What makes an antibody Fv fit the N-terminal loop and nearby helix of PDS5 B-B?

The difficulty with this site is that it asks for several kinds of chemistry at once. A loop near the start of the target offers greasy side chains next to exposed backbone, a neighboring helix adds a mostly nonpolar patch, and acidic residues sit around both. A binder has to bury the greasy parts, satisfy the polar backbone and place positive charge near the acids, all without clashes. The target was sister chromatid cohesion protein PDS5 B-B, and the binder was an antibody Fv, with HC for the heavy chain and LC for the light chain. Residues were numbered sequentially along each chain as shown.

Target sequence: MGRGDNLTILYPPGCREVTEDVGPDELIRRLKTLAHTLQSMGQDDGAYQEYIPLAMHIADDFFLSYASRDVQLLIACCIADVLRVYAPEAPYKDPPQVKTIFMFLIKQLGGLKDPKDRH

Starting binder: VH: QVQLQQSGAELVKPGASVKLSCTPSGFTFTGVYVQWVKQRPEQGLEWIGRIIPRNGDTKYDPKFQGKATITADTSSNTAYLQLSSLTSEDTAVYYCASGPLTYKELYIMFYWGQGTTVTVSS VL: DIEMTQSPSSLGVSVGEKVTMSCKSSQNLYFKYLEKNLLAWYQQKPGQSPKLLIYWASTRASGVPDRFTGTGSGTDFTLTISSVKAEDLAVYYCQQSLRVPFTFGAGTKLELK

In silico complex, binder last:
Amino acid sequence: MGRGDNLTILYPPGCREVTEDVGPDELIRRLKTLAHTLQSMGQDDGAYQEYIPLAMHIADDFFLSYASRDVQLLIACCIADVLRVYAPEAPYKDPPQVKTIFMFLIKQLGGLKDPKDRH
Amino acid sequence: QVQLQQSGAELVKPGASVKLSCTPSGFTFTGVYVQWVKQRPEQGLEWIGRIIPRNGDTKYDPKFQGKATITADTSSNTAYLQLSSLTSEDTAVYYCASGPLTYKELYIMFYWGQGTTVTVSS
Amino acid sequence: DIEMTQSPSSLGVSVGEKVTMSCKSSQNLYFKYLEKNLLAWYQQKPGQSPKLLIYWASTRASGVPDRFTGTGSGTDFTLTISSVKAEDLAVYYCQQSLRVPFTFGAGTKLELK
Repeated sequence: MGRGDNLTILYPPGCREVTEDVGPDELIRRLKTLAHTLQSMGQDDGAYQEYIPLAMHIADDFFLSYASRDVQLLIACCIADVLRVYAPEAPYKDPPQVKTIFMFLIKQLGGLKDPKDRH
Repeated sequence: QVQLQQSGAELVKPGASVKLSCTPSGFTFTGVYVQWVKQRPEQGLEWIGRIIPRNGDTKYDPKFQGKATITADTSSNTAYLQLSSLTSEDTAVYYCASGPLTYKELYIMFYWGQGTTVTVSS
Repeated sequence: DIEMTQSPSSLGVSVGEKVTMSCKSSQNLYFKYLEKNLLAWYQQKPGQSPKLLIYWASTRASGVPDRFTGTGSGTDFTLTISSVKAEDLAVYYCQQSLRVPFTFGAGTKLELK
């Protein structure tokens, strides 16, 4: 770990780094910005290839197992938008990783009482 | 072909500031990153920091926080390194280095400028 | 910060000899999102700017002769010159680009005996 992890990951303009060192409240704020930015991305923009490492980073075990429900829901939103942006291909290629992400998304959807929260 | 043209040598007094320039050619300025490296006489290479000209995002080695300021001007396709409160420890050759803003090759120093010698003397 | 340790600090050789030099990092340089070790080697000849030789630990940059070979992974990396030429006399630096600050090793100076 490092300060903000400082990994060689490119973030979209306006997005700040999301790392293990960020406190829960600030992490939520940064994830909201990232989720909003990802939501605005269209499927037809080939320019988003530079964010493939970011897409993989937000699906890391640290985030998928984060204790805060708000964080987990925001991560799920980010991952859902990643899947939409890169469709029909996903940046998640490793079979164990794909299984973990799939089970995570099912768990988060199973926890939703109002379908509007997902859309 | 890619070239990084750096500004000429500087002779400056202690306590002053200096602003060095680096102008890449042969690729689109908003499609690259620019990094700065210091080399004191008979010493090795020190990474100072980098900028992404497309959005102005910077990162620095903490050792250079407050000493170095990296900027980019997309209207002139030029990156700058400003060094403040100069001391004899700042006497060095300063290189800019660059490469394409691609996720696979990010921050690899594919191209180097010729270097700018800064001499701080009283 | 990731500390980069190069050895030896200098190395005397004759033209035609095989040489190896070591670069060790204080942290694993494997970047799982690219499946690459983010380690590069640079050559700096006297009076010249550094020049990229190897990136991703083992990939030769364009125009670099095949006598230069990078190997290693994780924390241990080696640059090998299979048959040294007079033009290879330089200081060789490794650098990690996994985490800011992107630190260099102190260099290995290759000299003629």

All structures here were modelled, and every effect described rests on how a structure prediction model rated the interface, not on a laboratory measurement.

In the starting model, LC CDR3 lay along target Asn6, Leu7 and Thr8, pairing backbone to backbone through Leu98 and Val100. LC Tyr33 reached the helix at Pro53, Met56 and His57. Three salt bridges framed the site: HC Arg54 to target Glu50, HC Lys59 to Glu17, and LC Lys32 to Asp60. This start was the first template.

The first variant put tryptophan in place of HC Tyr103 and phenylalanine in place of LC Val100. Tyr103, in CDR3, had packed against target Gln49, Glu50, Ile52 and Pro53; Val100, in LC CDR3, had packed against Asn6 and shared a backbone hydrogen bond with it. The pair scored above the template and became the new one. Trp103 covered the same four residues, while Phe100 kept its backbone bond and also reached Thr8. Larger aromatic surface probably suited this area, though the pair did not show which mutation mattered.

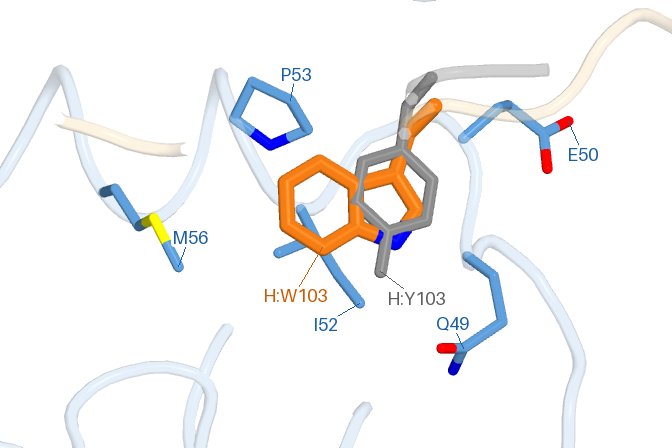
Tryptophan (orange) in place of HC Tyr103 (gray), with target residues Gln49, Glu50, Ile52, Pro53 and Met56 in blue. The close-ups each come from a single predicted structure, whose polar contacts are dashed; some don't hold up in repeat predictions, and the text doesn't count them.

Next came lysine in place of HC Arg54, together with tyrosine in place of HC Trp103. Arg54, in CDR2, held the salt bridge to target Glu50, and Trp103 packed against Gln49, Glu50, Ile52 and Pro53. The combination was predicted to be neutral, so the template stayed. Lys54 kept the salt bridge, and Tyr103 kept all four of the packing contacts. The likely reason is that each replacement preserved the essential character of the old side chain, positive in one case and aromatic in the other.

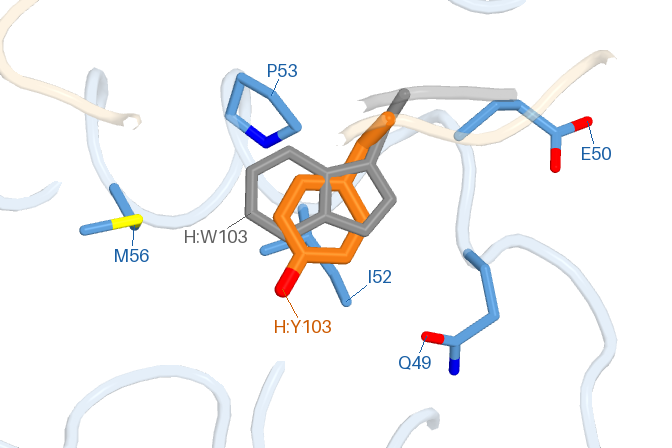
Tyrosine in place of HC Trp103, with target residues Gln49, Glu50, Ile52, Pro53 and Met56.

Another variant carried the same lysine in place of HC Arg54, now with tryptophan in place of HC Ile52. Ile52, also in CDR2, had only grazed target Leu10. This variant fell far below the template, which was kept. Trp52 packed against Glu50 and hydrogen-bonded to it, but Lys54 no longer formed its salt bridge, and LC Arg99 lost a hydrogen bond to the backbone of Asp5. Since lysine had held that bridge in the previous variant, the bulky tryptophan probably disturbed the arrangement.

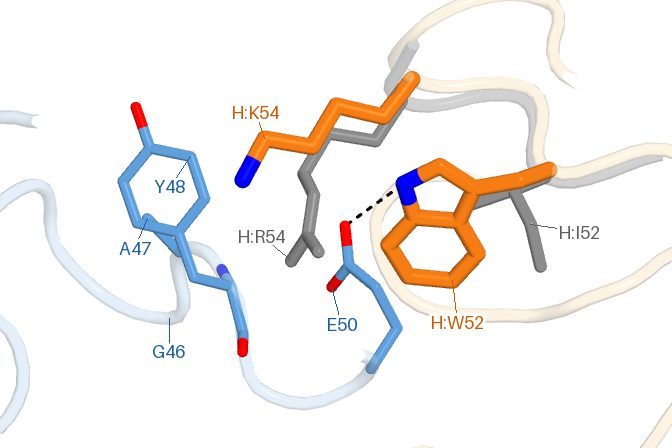
Lysine in place of HC Arg54 and tryptophan in place of HC Ile52, the old binder laid onto the new pose, with target residues Gly46, Ala47, Tyr48 and Glu50.

Attention then moved to the light chain, with tyrosine in place of LC Phe31 and tyrosine in place of LC Phe102. Phe31, in CDR1, packed against target Leu7 and Ile9; Phe102, in CDR3, packed against Thr8. Predicted binding was stronger, and this variant became the template. Tyr31 packed against Leu7 and Thr8 and hydrogen-bonded to the backbone of Thr8, while Tyr102 hydrogen-bonded to Thr8 as well. Tyrosine's added hydroxyl probably helped at this polar stretch, although the two mutations were not separated.

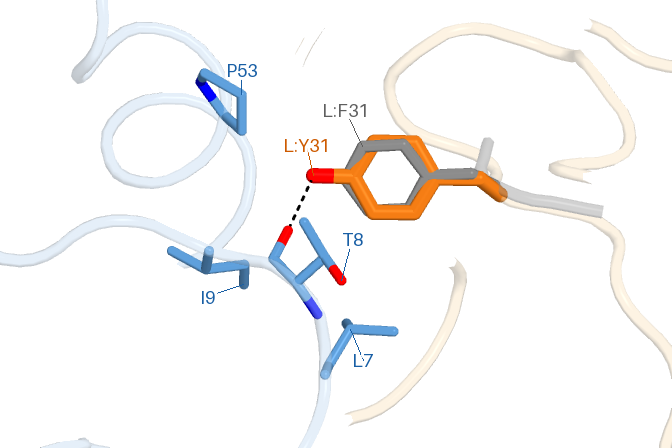
Tyrosine in place of LC Phe31, with target residues Leu7, Thr8, Ile9 and Pro53.

The following variant had asparagine in place of LC Tyr33 and tyrosine in place of LC Ser97. Tyr33, in CDR1, packed against target Ile9, Met56, His57 and Asp60 and hydrogen-bonded to the last two; Ser97, in CDR3, gave a backbone hydrogen bond to Thr8. It underperformed the template in silico by a wide margin and was set aside. The model did not settle on a trustworthy placement, so new contacts could not be read. Asparagine has no aromatic ring to cover the helix, which may have contributed.

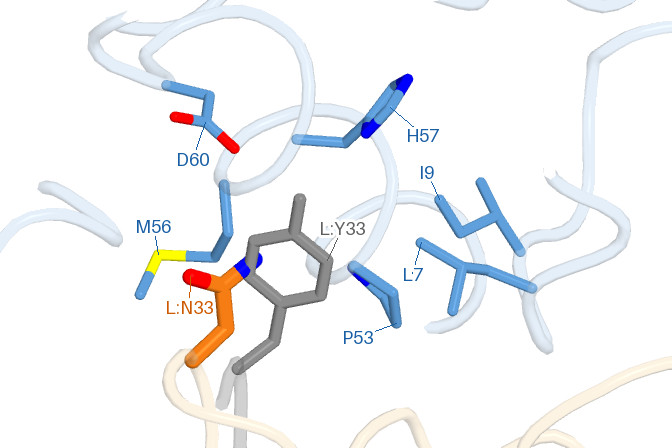
Asparagine in place of LC Tyr33, with target residues Leu7, Ile9, Pro53, Met56, His57 and Asp60.

Then came threonine in place of HC Ile52 and serine in place of LC Lys32. Ile52 now packed against target Leu10, and Lys32, in CDR1, formed the salt bridge to Asp60. The change was predicted to be strongly deleterious, and the template was unchanged. Neither new residue held a lasting contact with the target. Losing the positive charge opposite Asp60 was a plausible cause, as was the smaller, more polar side chain at 52.

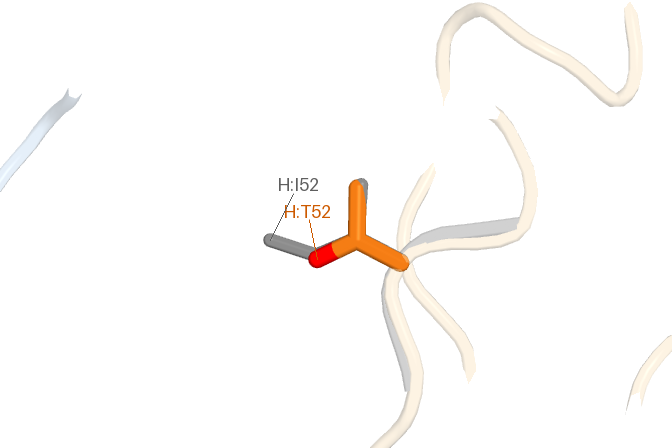
Threonine in place of HC Ile52, the old binder laid onto the new pose, with no target residue close enough to be drawn.

Position 52 was tried again with glutamate in place of HC Ile52, alongside valine in place of HC Tyr107. Ile52 packed against target Leu10; Tyr107, in CDR3, packed against Thr8. This variant scored below the template, which remained in use. Glu52 only grazed Leu10, while Val107 still packed against Thr8. HC Arg54 gave up its salt bridge to Glu50 and turned to the Tyr11 backbone and Pro13. A negative charge probably fitted poorly beside greasy Leu10.

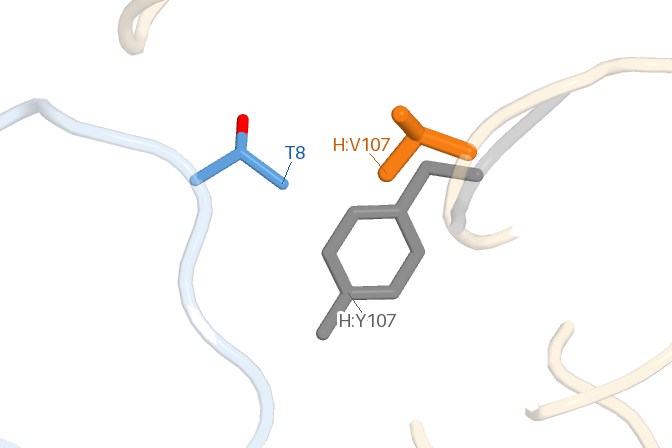
Valine in place of HC Tyr107, the old binder laid onto the new pose, with target residue Thr8.

The next pair was alanine in place of HC Ile52 and serine in place of LC Tyr102. Ile52 packed against target Leu10, and Tyr102 hydrogen-bonded to Thr8. Predicted binding was much weaker, so the template held. Both replacements lost their contacts, probably because their side chains were too short to reach.

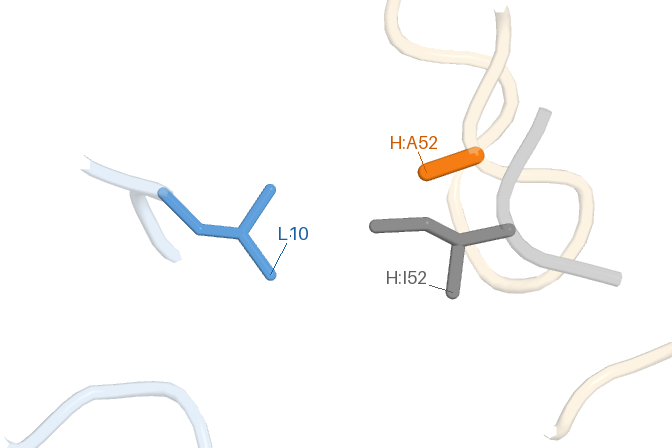
Alanine in place of HC Ile52, with target residue Leu10.

After that, lysine stood in place of HC Leu101 and tryptophan in place of LC Arg99. Leu101, in CDR3, packed against target Glu50; Arg99, in LC CDR3, packed against Asn6 and Leu7 and hydrogen-bonded to the backbone of Arg3. The variant landed far below the template and was dropped. Lys101 found no stable partner, despite the acid nearby, and Trp99 packed against Arg3, Asn6 and Leu7 without the hydrogen bond. Tryptophan gained surface but gave up polarity, which may have been a poor trade.

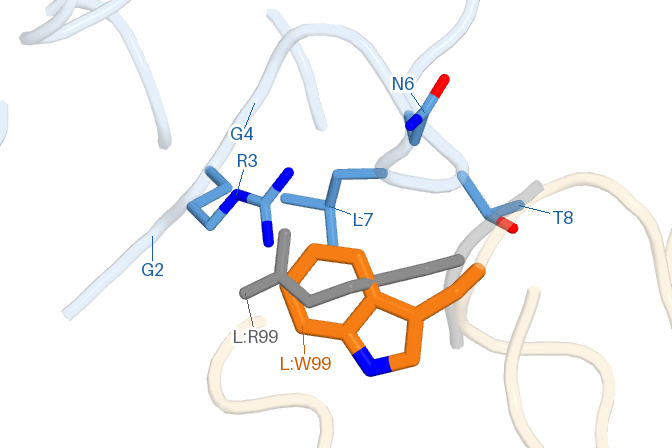
Tryptophan in place of LC Arg99, with target residues Gly2, Arg3, Gly4, Asn6, Leu7 and Thr8.

Arg99 was changed once more, to lysine, with glycine in place of LC Tyr31. Tyr31 packed against target Leu7 and Thr8 and hydrogen-bonded to the Thr8 backbone, while Arg99 made the contacts just described. The pair was predicted to be severely deleterious, leaving the template as it was. Gly31 touched nothing, Lys99 kept only Leu7, and LC Tyr33 lost its hydrogen bonds to His57 and Asp60. Glycine has no side chain to replace what Tyr31 supplied, a likely part of the loss.

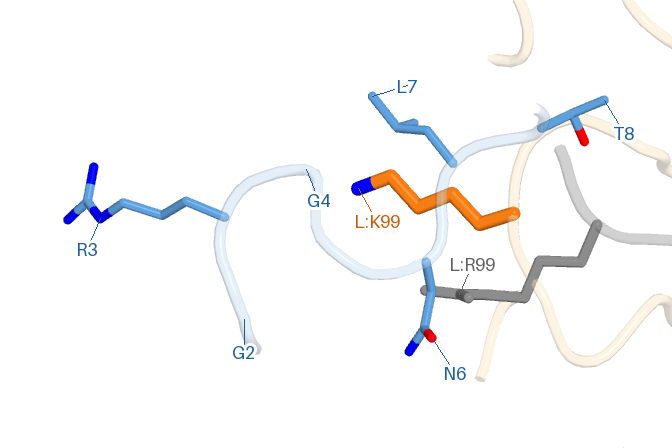
Lysine in place of LC Arg99, with target residues Gly2, Arg3, Gly4, Asn6, Leu7 and Thr8.

A further variant placed aspartate in place of LC Tyr33 and tyrosine in place of LC Phe100. Tyr33 had the same helix contacts as before, and Phe100 shared a backbone hydrogen bond with target Asn6. It scored far below the template and was not carried forward. Again the model gave no reliable placement to interpret. Aspartate would have brought a negative charge towards Asp60, so repulsion was one possible reason.

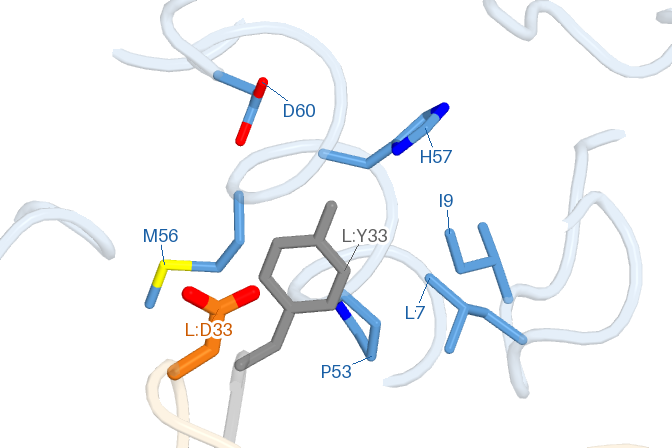
Aspartate in place of LC Tyr33, with target residues Leu7, Ile9, Pro53, Met56, His57 and Asp60.

The same tyrosine in place of LC Phe100 was then combined with methionine in place of HC Asn55. Asn55, in CDR2, packed against target Pro13, and Phe100 kept its backbone bond to Asn6. This variant outperformed the template in silico and replaced it. Met55 packed against both Leu10 and Pro13, and Tyr100 kept the backbone bond while packing against Asn6. The longer nonpolar side chain at 55 probably suited its greasy neighbors, but the credit remained shared.

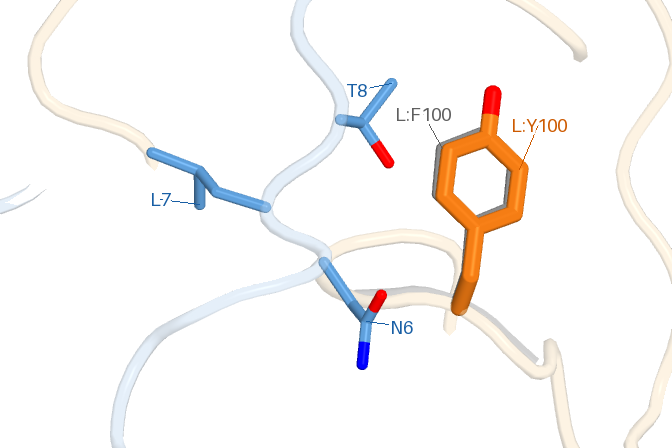
Tyrosine in place of LC Phe100, with target residues Asn6, Leu7 and Thr8.

Two reductions followed in HC CDR2: alanine in place of Ile52 and glycine in place of Met55. Ile52 packed against target Leu10, and Met55 against Leu10 and Pro13. The result was about level with the template, which stayed. Ala52 only grazed Leu10 and Gly55 touched nothing, yet HC Leu106 gained packing on Glu50 and LC Tyr100 gained it on Thr8. Those gains may have offset the losses.

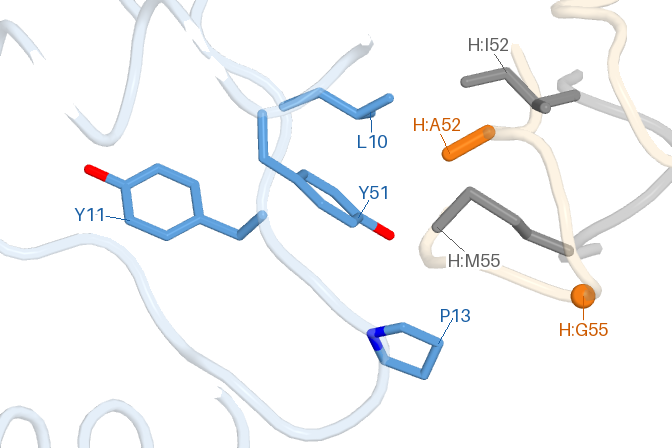
Glycine in place of HC Met55 and alanine in place of HC Ile52, with target residues Leu10, Tyr11, Pro13 and Tyr51.

Tyrosine in place of HC Asp57 was paired with phenylalanine in place of LC Tyr102. Asp57, in CDR2, merely brushed target Leu10, and Tyr102 hydrogen-bonded to Thr8. Predicted binding was far weaker, and the template was retained. Tyr57 packed against Pro12 and Pro13 and hydrogen-bonded to the backbone of Pro12, Gly14 and Cys15, whereas Phe102 hardly met Thr8. The lost hydrogen bond may have counted, but the contacts did not explain so large a drop.

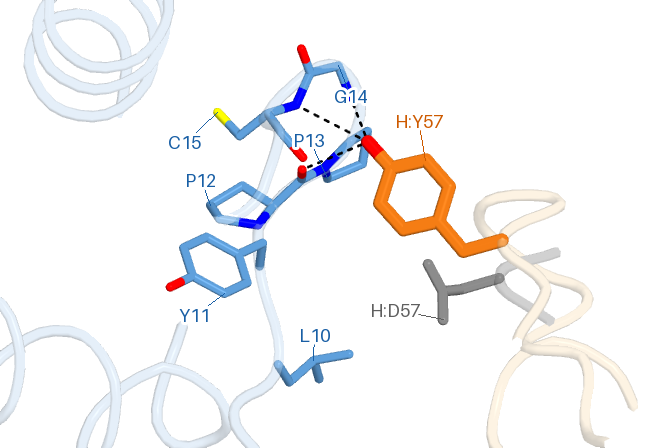
Tyrosine in place of HC Asp57, with target residues Leu10, Tyr11, Pro12, Pro13, Gly14 and Cys15.

Finally, phenylalanine replaced LC Leu98 and histidine replaced LC Arg99, both in CDR3. Leu98 packed against target Leu7 and made backbone hydrogen bonds with Thr8; Arg99 packed against Asn6 and Leu7. The outcome was no clear change, so the template stood. Phe98 and His99 reproduced every one of those contacts, which probably accounts for the result.

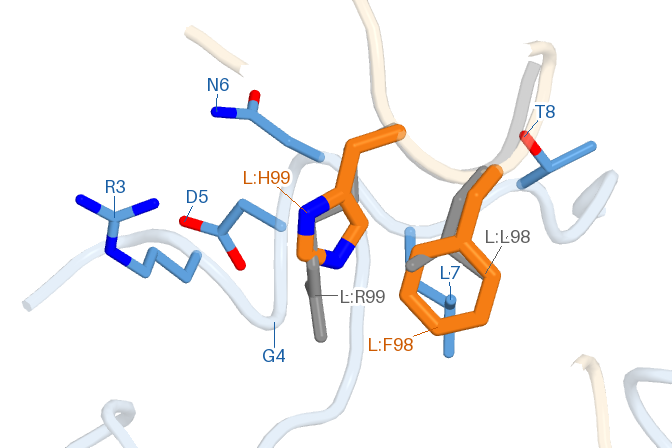
Histidine in place of LC Arg99 and phenylalanine in place of LC Leu98, with target residues Arg3, Gly4, Asp5, Asn6, Leu7 and Thr8.

The best design overall was therefore the variant that introduced HC Met55 and LC Tyr100, on top of HC Trp103, LC Tyr31 and LC Tyr102. It was predicted to be far better than the start.

Best design: VH: QVQLQQSGAELVKPGASVKLSCTPSGFTFTGVYVQWVKQRPEQGLEWIGRIIPRMGDTKYDPKFQGKATITADTSSNTAYLQLSSLTSEDTAVYYCASGPLTWKELYIMFYWGQGTTVTVSS VL: DIEMTQSPSSLGVSVGEKVTMSCKSSQNLYYKYLEKNLLAWYQQKPGQSPKLLIYWASTRASGVPDRFTGTGSGTDFTLTISSVKAEDLAVYYCQQSLRYPYTFGAGTKLELK

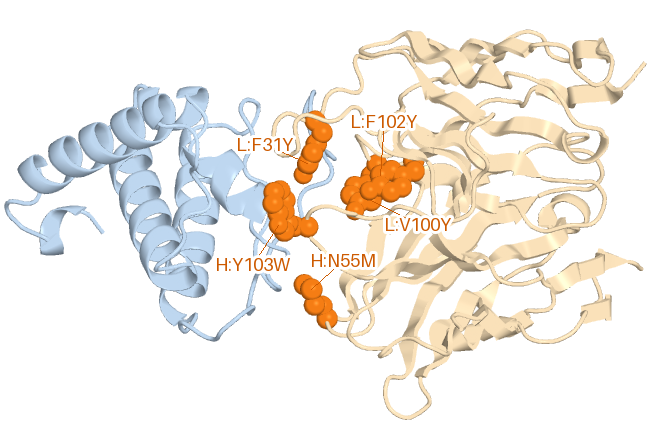
The whole complex, target in pale blue and binder in pale orange, with the side chains that differ from the start as orange spheres.

For this target, the predictions favored a light chain that ran along Asn6, Leu7 and Thr8, keeping the backbone bonds of LC 97, 98 and 100 and placing tyrosines at LC 31 and 102. They also favored tyrosine at LC 33, facing the helix: asparagine and aspartate there both came with large losses, though each had a partner mutation. A positive charge at LC 32 opposite Asp60 and at HC 54 opposite Glu50 looked worth keeping; HC Lys59 opposite Glu17 was never varied. At HC 103 a large aromatic was favored, with no clear preference between tryptophan and tyrosine. HC 52 was best left as isoleucine, since tryptophan, threonine and glutamate all appeared in weaker variants, but alanine was once harmful and once neutral in different company. Methionine at HC 55 arrived with an improvement, yet its removal alongside that neutral alanine cost little, so its own value stayed uncertain. At LC 99, histidine was tolerated where tryptophan and lysine came with heavy losses, again never alone. The main things to avoid were acidic side chains near Leu10 or Asp60, loss of the tyrosines that face Thr8, and the assumption that more contacts mean a better interface.